Client: The target is a PadR family transcriptional regulator from Streptomyces.

Its sequence is: MTLPTITVLDVLANSAGENIHGLEICSRAHLGTGTVYPMLSRLEKAGLVSARWEDDQTWQEAANEEWRPRRRYYEITGAGKVALTESQQKPKFRARTAQAEDV

The starting antibody Fv is: VH: QVQLQQSGPRLVRPSQTLSLTCAISGDSVTNSKYNWNWIRQSPSRGLEWLGYTRYYRSWKNDYAVSVKSRITVNPDTSRNQFTLQLNSVTPEDTALYYCARLTSFEAVDYWGQGTLVTVSS VL: QSALTQPASVSGSPGQSITISCTGTSSDILAGYYVSWYQQHPDKAPKVLLYYVDLRASGVSSRFSGSKSGNTASLTISGLQAEDQADYHCSSLHKNLGLVFGGGTKLTVL

In silico complex, binder last:
């Protein structure tokens, strides 16, 4: 798994419970749309990421005064979290990162 | 199956008002999921969006800046239609006019057959 | 005039792949927005091929694919066929300009 892919999965893992769309993923990952959109497509096909459209009622309310198209939201799957964890555990060691997260 | 059927005159004189009608079958002009648009096409400017009407709680309109002072897009719920009115036309308004349905997914999924309108003396 | 710039023409032979580009005339036209692609045969209305950069409309062949990198979007047609000869338009929905279109690209299949 490439470093840009790990970065995108990490962004999605840290966005749990949020409605995050592709352009916001680009911003948080510091990656261009030409890298992120093909990657999201591959990750979705591989089952590491899932996507959904903004639902009708939420979109209708948000588009009431000033129309805008629906957003497409992305989230990491269970398989994606496993893949991310395995990629972040390089052969050297892992213990330092886990202990920092506990504080 | 959705169809957009256009009607209206093909020749308009300068300074007059261009009026076109788009009849909708297979959907409703009040369907709040969609914007009901007019788009025109000319060799010099290509495809050019003009404006839309949309119903959600009330009728909403938005118009391209280039024509905003001259354009009106009106729904007709009793006939399930929407109309284009473009005032004070000039030869620069000569174009092939389309009505179109814009989805909430940024796609124009249905187009009318087109009406070639010539503005000349 | 057009906020989106496309090449005027592109040509290819049957079976080849071709790519049509679409670039915003300023970075705020496409960099933060999605793109749609339309095919238009002579004397016909446009027909949507792709929306949301790379999602195919219903009934559109998988030979049509899309991508976007910053302020430039691309339509790729693989396995080129004679019926692909048409005009191709990119489009984007801009918060201030509304629905904007590229100038169009004439594809010739040789």
């Amino acid at each position: 798994m490439t470093l840009p892919t790990i970065t995108v999965l990490d962004v999605l893992a840290n966005s749990a419970g949020e409605n995050i769309h592709g352009l916001e993923i680009c911003s948080r990952a510091h990656l261009g749309t030409g890298t992120v959109y093909p990657m999201l497509s591959r990750l979705e096909k591989a089952g590491l990421v899932s996507a959904r459209w903004e639902d009708d009622q939420t979109w209708q309310e948000a588009a009431n005064e000033e129309w805008r198209p629906r957003r497409r939201y992305y989230e990491i799957t269970g398989a994606g979290k496993v893949a991310l964890t395995e990629s972040q555990q390089k052969p050297k060691f892992r213990a330092r990162t886990a202990q920092a997260e506990d504080v | 199956q959705v169809q957009l059927q256009q009607s209206g005159p093909r020749l308009v004189r300068p300074s007059q008002t261009l009026s076109l009608t788009c009849a909708i079958s297979g959907d409703s002009v009040t369907n709040s999921k969609y914007n009901w648009n007019w788009i025109r096409q000319s060799p010099s400017r290509g495809l050019e969006w003009l404006g839309y009407t949309r119903y959600y709680r009330s009728w909403k309109n938005d118009y391209a800046v280039s024509v905003k002072s001259r354009i009106t897009v009106n729904p007709d719920t009793s006939r399930n239609q929407f109309t284009l009115q473009l005032n004070s036309v000039t030869p620069e308004d000569t174009a092939l006019y389309y009505c179109a349905r814009l989805t909430s997914f940024e796609a124009v999924d249905y187009w009318g057959q087109g009406t070639l309108v010539t503005v000349s003396s | 005039q057009s906020a989106l710039t496309q090449p005027a023409s592109v040509s290819g032979s049957p079976g080849q792949s071709i790519t049509i580009s679409c670039t915003g005339t300023s970075s705020d036209i496409l960099a933060g927005y999605y793109v749609s692609w339309y095919q238009q045969h002579p004397d016909k209305a446009p027909k949507v091929l792709l929306y949301y950069v790379d999602l195919r409309a219903s009934g559109v062949s998988s030979r049509f694919s899309g991508s976007k990198s910053g302020n430039t979007a691309s339509l790729t047609i693989s396995g080129l066929q004679a019926e692909d000869q048409a005009d191709y338009h990119c489009s984007s929905l801009h918060k201030n300009l509304g629905l904007v279109f590229g100038g169009g690209t004439k594809l010739t299949v040789l």

Consultant: Every structure and outcome here is a model's prediction, not an experimental measurement.

Client: Numbering sequentially along each chain, does heavy R to K at position 54 improve binding?

Consultant: No, the prediction is a regression. In CDR-H2, the arginine hydrogen-bonds to target Q60 and the A63 backbone, and rests against target W67. With lysine, no reliable pose emerges. Positive charge alone probably cannot replace arginine's flat, hydrogen-bonding tip.

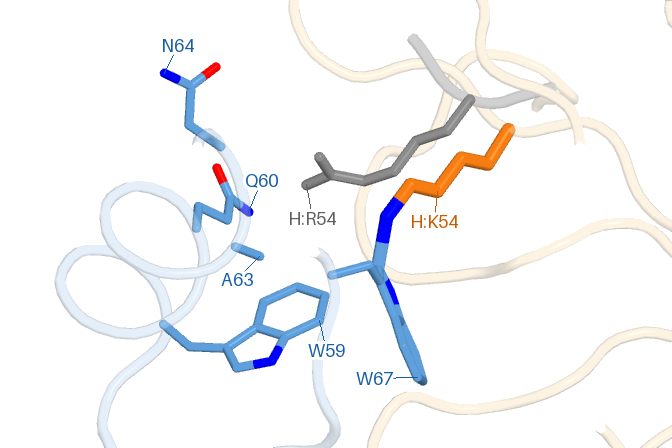
Heavy R to K at position 54, with the old side chain gray, the new one orange, and target W59, Q60, A63, N64 and W67 blue. Only one of the repeated predictions is pictured each time, with dashes for its possible hydrogen bonds; the text follows the consensus of the predictions, so the two can differ.

Client: True or false: heavy T to V at position 103 would favor binding.

Consultant: False; it is predicted to disfavor binding. This CDR-H3 threonine only grazes target W67, yet the similarly sized valine leaves the docking uncertain. The contacts do not explain why.

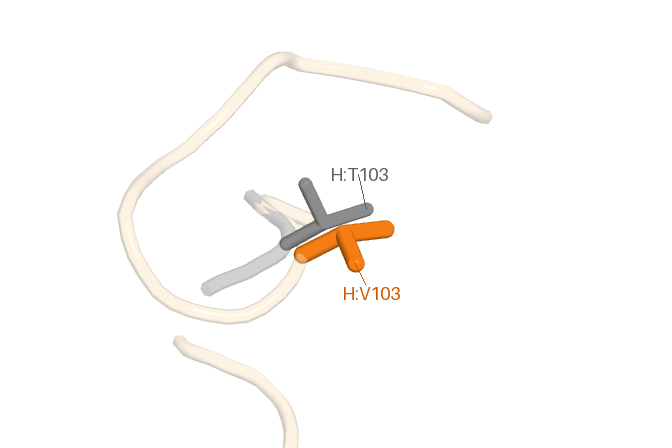
Heavy T to V at position 103, laid onto the earlier pose.

Client: Is heavy L to I at position 102 better, worse or the same as the current lead?

Consultant: Worse, by prediction. The CDR-H3 leucine lies against target W67, and the isoleucine variant has no dependable placement. Branching closer to the backbone may fit poorly here.

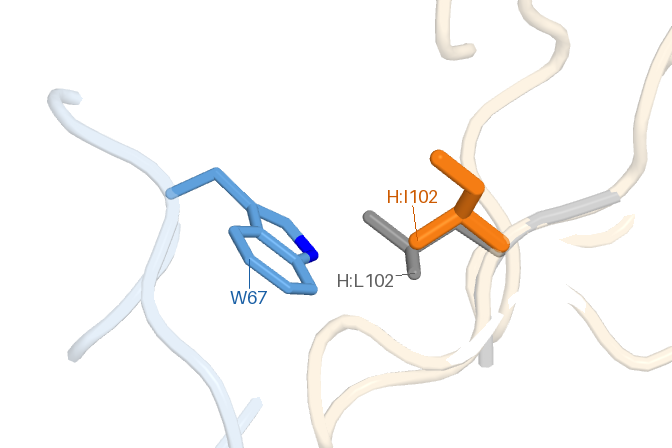
Heavy L to I at position 102, overlaid on the earlier pose beside target W67.

Client: With heavy T to F at position 103, should we expect improvement?

Consultant: No, expect a decline. Threonine's faint contact with target W67 gives way to an uncertain complex. A large ring apparently offers no useful extra reach.

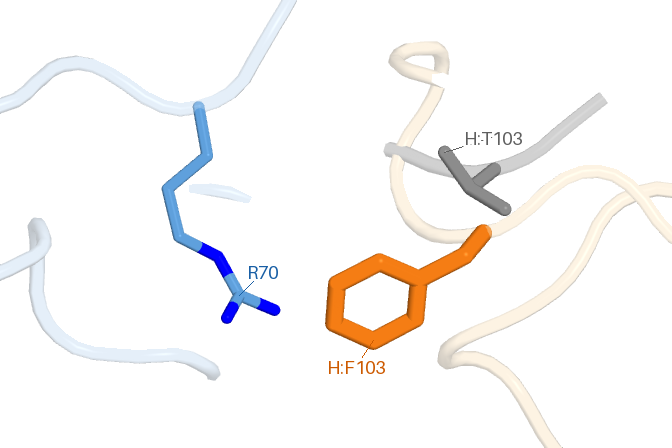
Heavy T to F at position 103, with target R70.

Client: How does heavy Y to D at position 52 affect the favorability of binding?

Consultant: It is predicted to go down. The CDR-H2 tyrosine just brushes target W67, and aspartate yields no trustworthy pose. The ring may support the binding surface in a way a small charged group cannot.

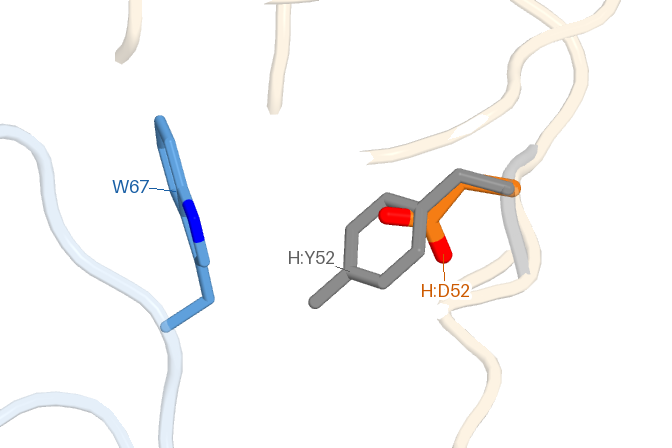
Heavy Y to D at position 52, laid onto the earlier pose near target W67.

Client: Is heavy T to L at position 103 an improvement?

Consultant: No, a predicted regression. Threonine hardly meets target W67, but leucine, like valine and phenylalanine, leaves the pose unresolved. All three lack threonine's hydroxyl, which may help shape the loop.

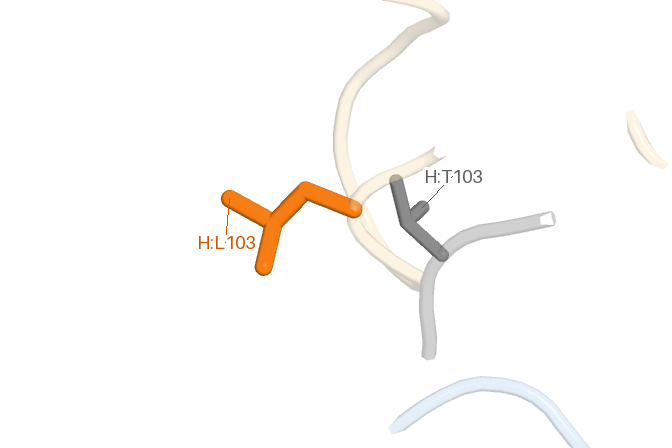
Heavy T to L at position 103, with no target residue near enough to draw.

Client: True or false: heavy Y to K at position 56 would favor binding.

Consultant: False; predicted binding is far worse. This CDR-H2 tyrosine lies against target Q60 and N64 and hydrogen-bonds to E61. Lysine might seem a match for that glutamate, but gives no convincing pose. The ring's broad surface probably matters.

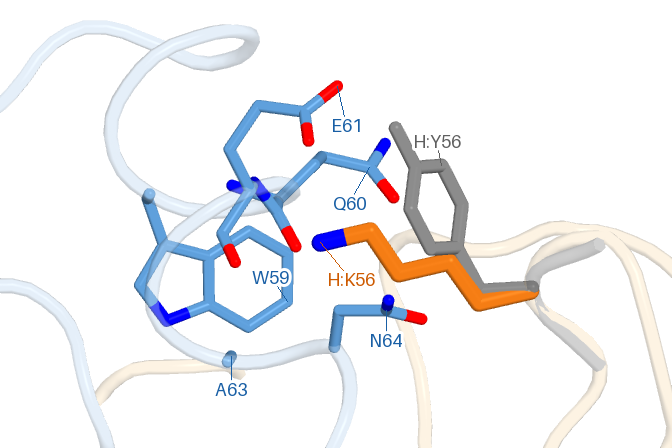
Heavy Y to K at position 56, overlaid on the earlier pose with target Q60, E61 and N64.

Client: Is heavy F to Q at position 105 better, worse or the same?

Consultant: Better in the prediction, and it becomes the current lead. The CDR-H3 phenylalanine contacts target W53 and R70. Glutamine keeps only W53, and heavy L102 loses its packing on target W67. Those losses do not explain a gain, though a flexible polar side chain may sit more comfortably near the charged R70.

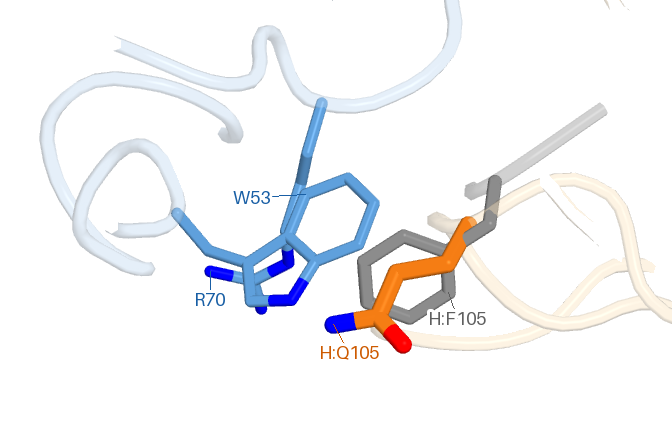
Heavy F to Q at position 105, with target W53 and R70.

Client: If we introduce heavy S to T at position 104, should the binder improve?

Consultant: No, expect a steep decline. This CDR-H3 serine nestles against target W59 and R70, hydrogen-bonding with R70 backbone to backbone as well as through a side chain. Threonine keeps a hydroxyl but gives no reliable pose, suggesting that its extra methyl crowds a close fit.

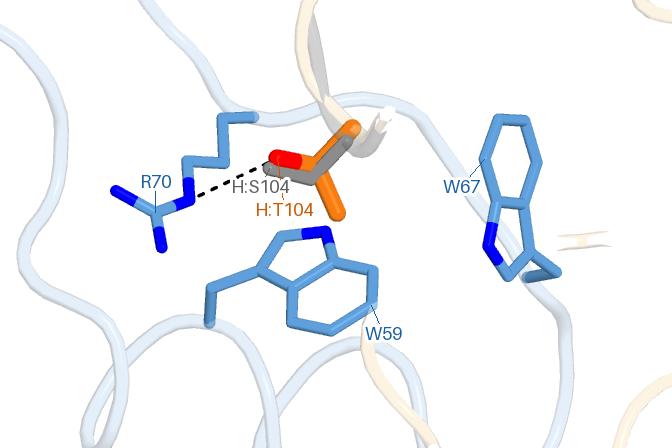
Heavy S to T at position 104, with target W59, W67 and R70.

Client: What does heavy S to L at position 32 do to the favorability of binding?

Consultant: It goes down in the model. The CDR-H1 serine hydrogen-bonds to target Q60, whereas leucine only leans on it. Heavy R54 also trades its Q60 bond for bonds to the target backbone at A63 and N64, and heavy K33 gains a salt bridge to target D56. These additions apparently cannot replace the polar hold on Q60.

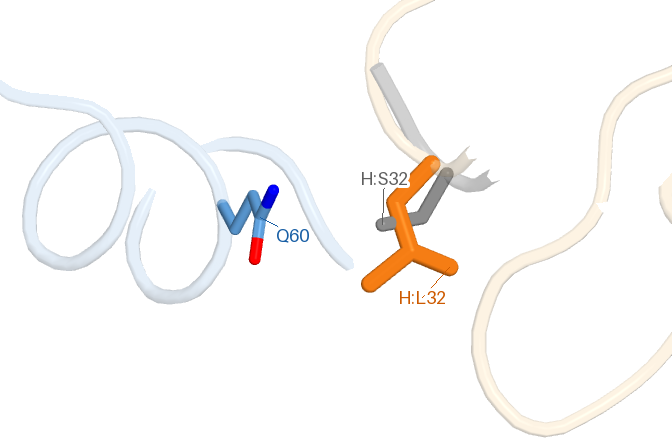
Heavy S to L at position 32, with target Q60.

Client: Does heavy N to Y at position 35 improve binding?

Consultant: No, it is a large predicted regression. The CDR-H1 asparagine both packs against and hydrogen-bonds to target W67. Tyrosine leaves no credible docking, perhaps because it takes the space the tryptophan needs.

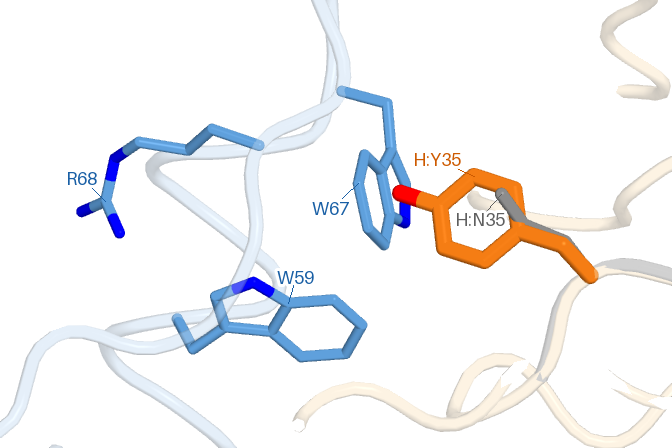
Heavy N to Y at position 35, laid onto the earlier pose with target W59, W67 and R68.

Client: True or false: heavy E to A at position 106 would favor binding.

Consultant: True, by a large predicted margin, and it joins heavy Q105 in the current lead. The CDR-H3 glutamate rests on target P69, which alanine scarcely reaches. Heavy L102 regains target W67. Light Y34 gives up its packing and hydrogen bond with target Y37 and settles on P69, while light Y33 picks up Y37. Removing a charge beside proline plausibly lets the surrounding loops fit better.

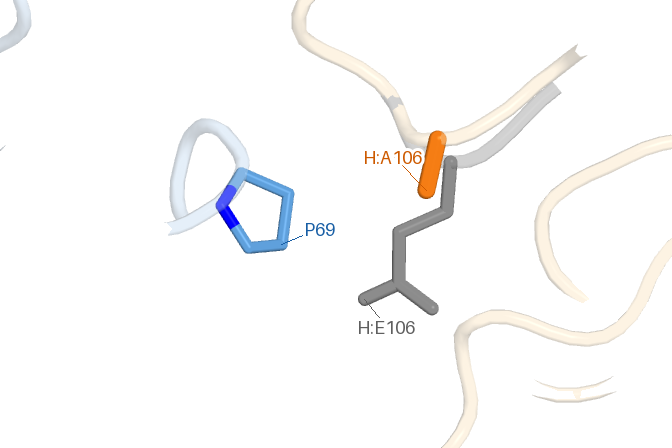
Heavy E to A at position 106, with target P69.

Client: Is light Y to G at position 33 better, worse or the same?

Consultant: About the same by prediction, so it is not kept. This CDR-L1 tyrosine lies on target Y37, while glycine makes no lasting contact. Heavy K60 gains a salt bridge to target E65, so either that compensates or the ring contributes little.

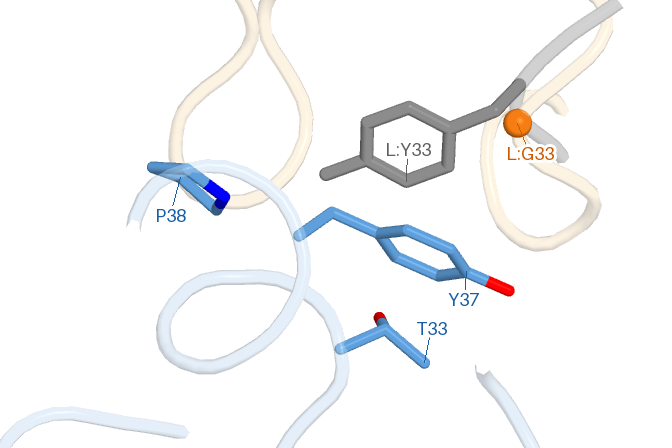
Light Y to G at position 33, with target T33, Y37 and P38.

Client: Should we expect improvement from heavy Y to W at position 52?

Consultant: No, expect no meaningful change, and tyrosine stays. Tryptophan turns a glancing touch on target W67 into real packing, without evident benefit. Together with the aspartate round, this suggests that either aromatic ring suffices.

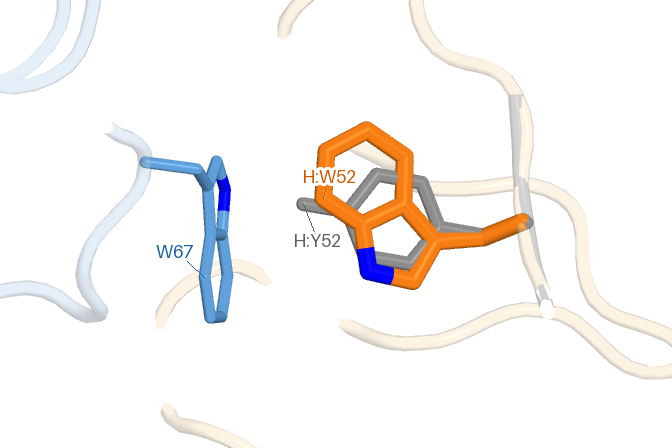
Heavy Y to W at position 52, with target W67.

Client: How is the favorability of binding affected by heavy R to W at position 54?

Consultant: It is predicted to fall sharply. Arginine's contacts with target Q60 and W67 vanish, and the antibody docks differently, with tryptophan against target S27. As with lysine, the original site seems to need arginine's particular shape and hydrogen bonding.

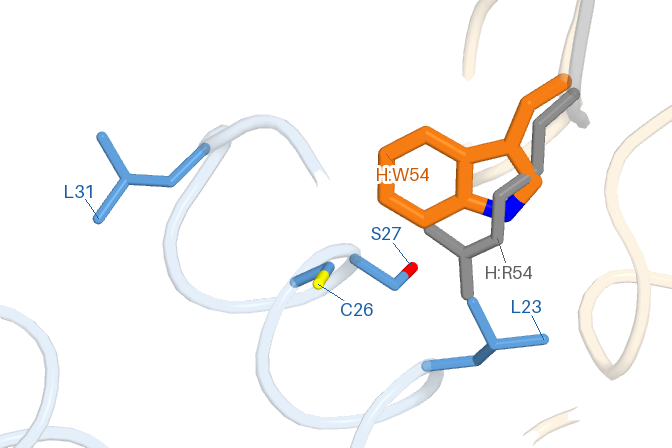
Heavy R to W at position 54, with the old binder laid onto the new pose near target L23, C26, S27 and L31.

Client: Is heavy N to L at position 35 an improvement?

Consultant: No; predicted binding is about the same, and asparagine stays. Leucine still packs against target W67 but cannot hydrogen-bond to it, and heavy S32 loses its backbone bond to target Q60. Given the tyrosine round, size seems more important here than polarity.

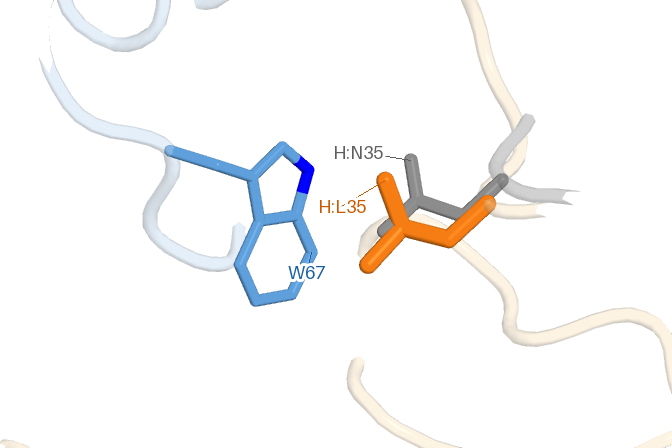
Heavy N to L at position 35, with target W67.

Client: True or false: light Y to R at position 34 would favor binding.

Consultant: False; it is expected to disfavor binding. Either residue at this CDR-L1 position touches target P69 and hydrogen-bonds to the R70 backbone, so the contacts do not explain the difference. A positive charge may be unwelcome near target R70, R71 and R72.

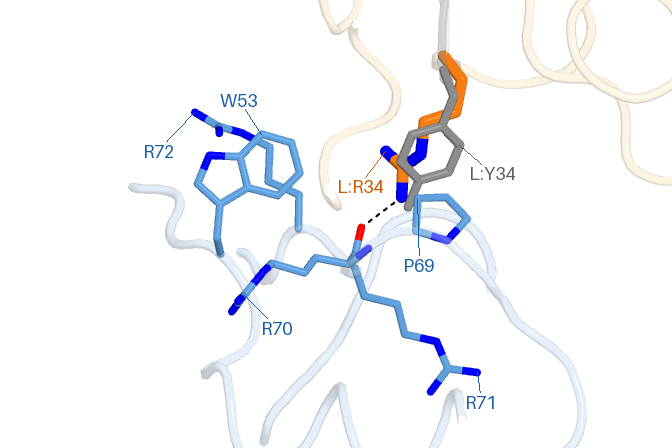
Light Y to R at position 34, with target W53, P69, R70, R71 and R72.

Client: Is heavy S to L at position 104 better, worse or the same as the current lead?

Consultant: Worse, as modelled. Leucine retains the packing on target W59 and R70 and the backbone pairing, but loses serine's other bond to R70. Heavy R54 and the heavy S32 backbone release target Q60, while heavy R54 and light Y33 gain bonds to the target backbone at N64 and T33, respectively. With threonine also disfavored, serine's small size probably matters.

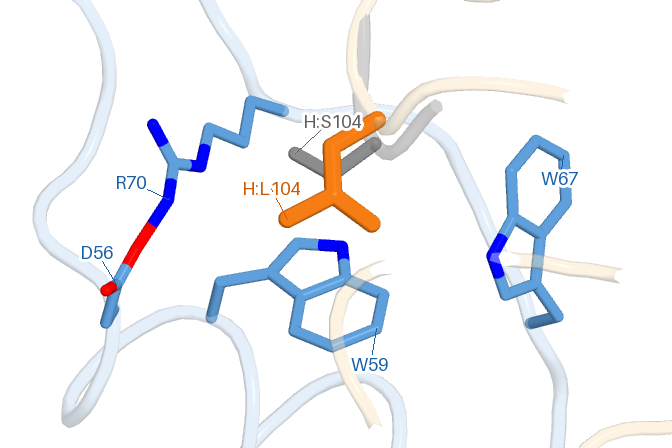
Heavy S to L at position 104, with target D56, W59, W67 and R70.

Client: Which design comes out best overall?

Consultant: The one carrying heavy F to Q at position 105 and heavy E to A at position 106, which is predicted to bind far better than the start.

Its sequence is: VH: QVQLQQSGPRLVRPSQTLSLTCAISGDSVTNSKYNWNWIRQSPSRGLEWLGYTRYYRSWKNDYAVSVKSRITVNPDTSRNQFTLQLNSVTPEDTALYYCARLTSQAAVDYWGQGTLVTVSS VL: QSALTQPASVSGSPGQSITISCTGTSSDILAGYYVSWYQQHPDKAPKVLLYYVDLRASGVSSRFSGSKSGNTASLTISGLQAEDQADYHCSSLHKNLGLVFGGGTKLTVL

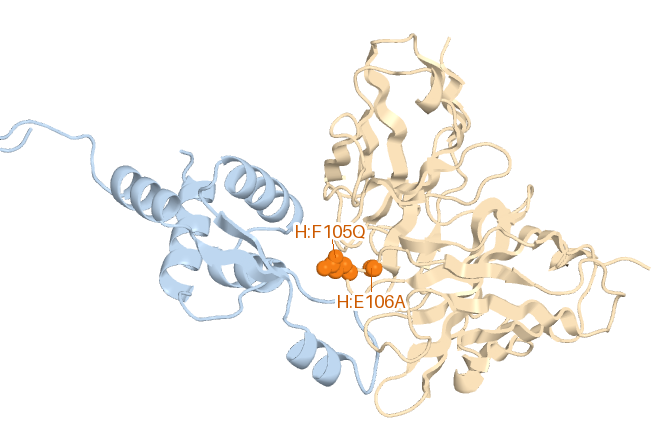
The final complex, with the target pale blue, the binder pale orange and the side chains that differ from the start as orange spheres.

Client: What does this target want from a binder?

Consultant: The predictions favor polar partners for the target's helix at Q60 and E61 and the adjoining N64: heavy S32, R54, Y56 and K60 supply hydrogen bonds, and heavy R57 a salt bridge. Around target W67 and P69, they favor snug packing from heavy L102, light L93, light Y34 and a medium-sized asparagine or leucine at heavy 35, with an aromatic ring at heavy 52. Light Y52 and L55 cover target W53 and R72, though no round tests them.

In heavy CDR-H3, the predictions favor threonine at 103, serine at 104 against target R70, glutamine at 105 against target W53, and a small, uncharged alanine at 106. They argue against bulk at heavy 35 or 104, isoleucine at heavy 102, hydrophobic replacements at heavy 32 or 103, exchanging heavy R54 even for lysine, and charged residues in place of the tyrosines at heavy 52, heavy 56 and light 34.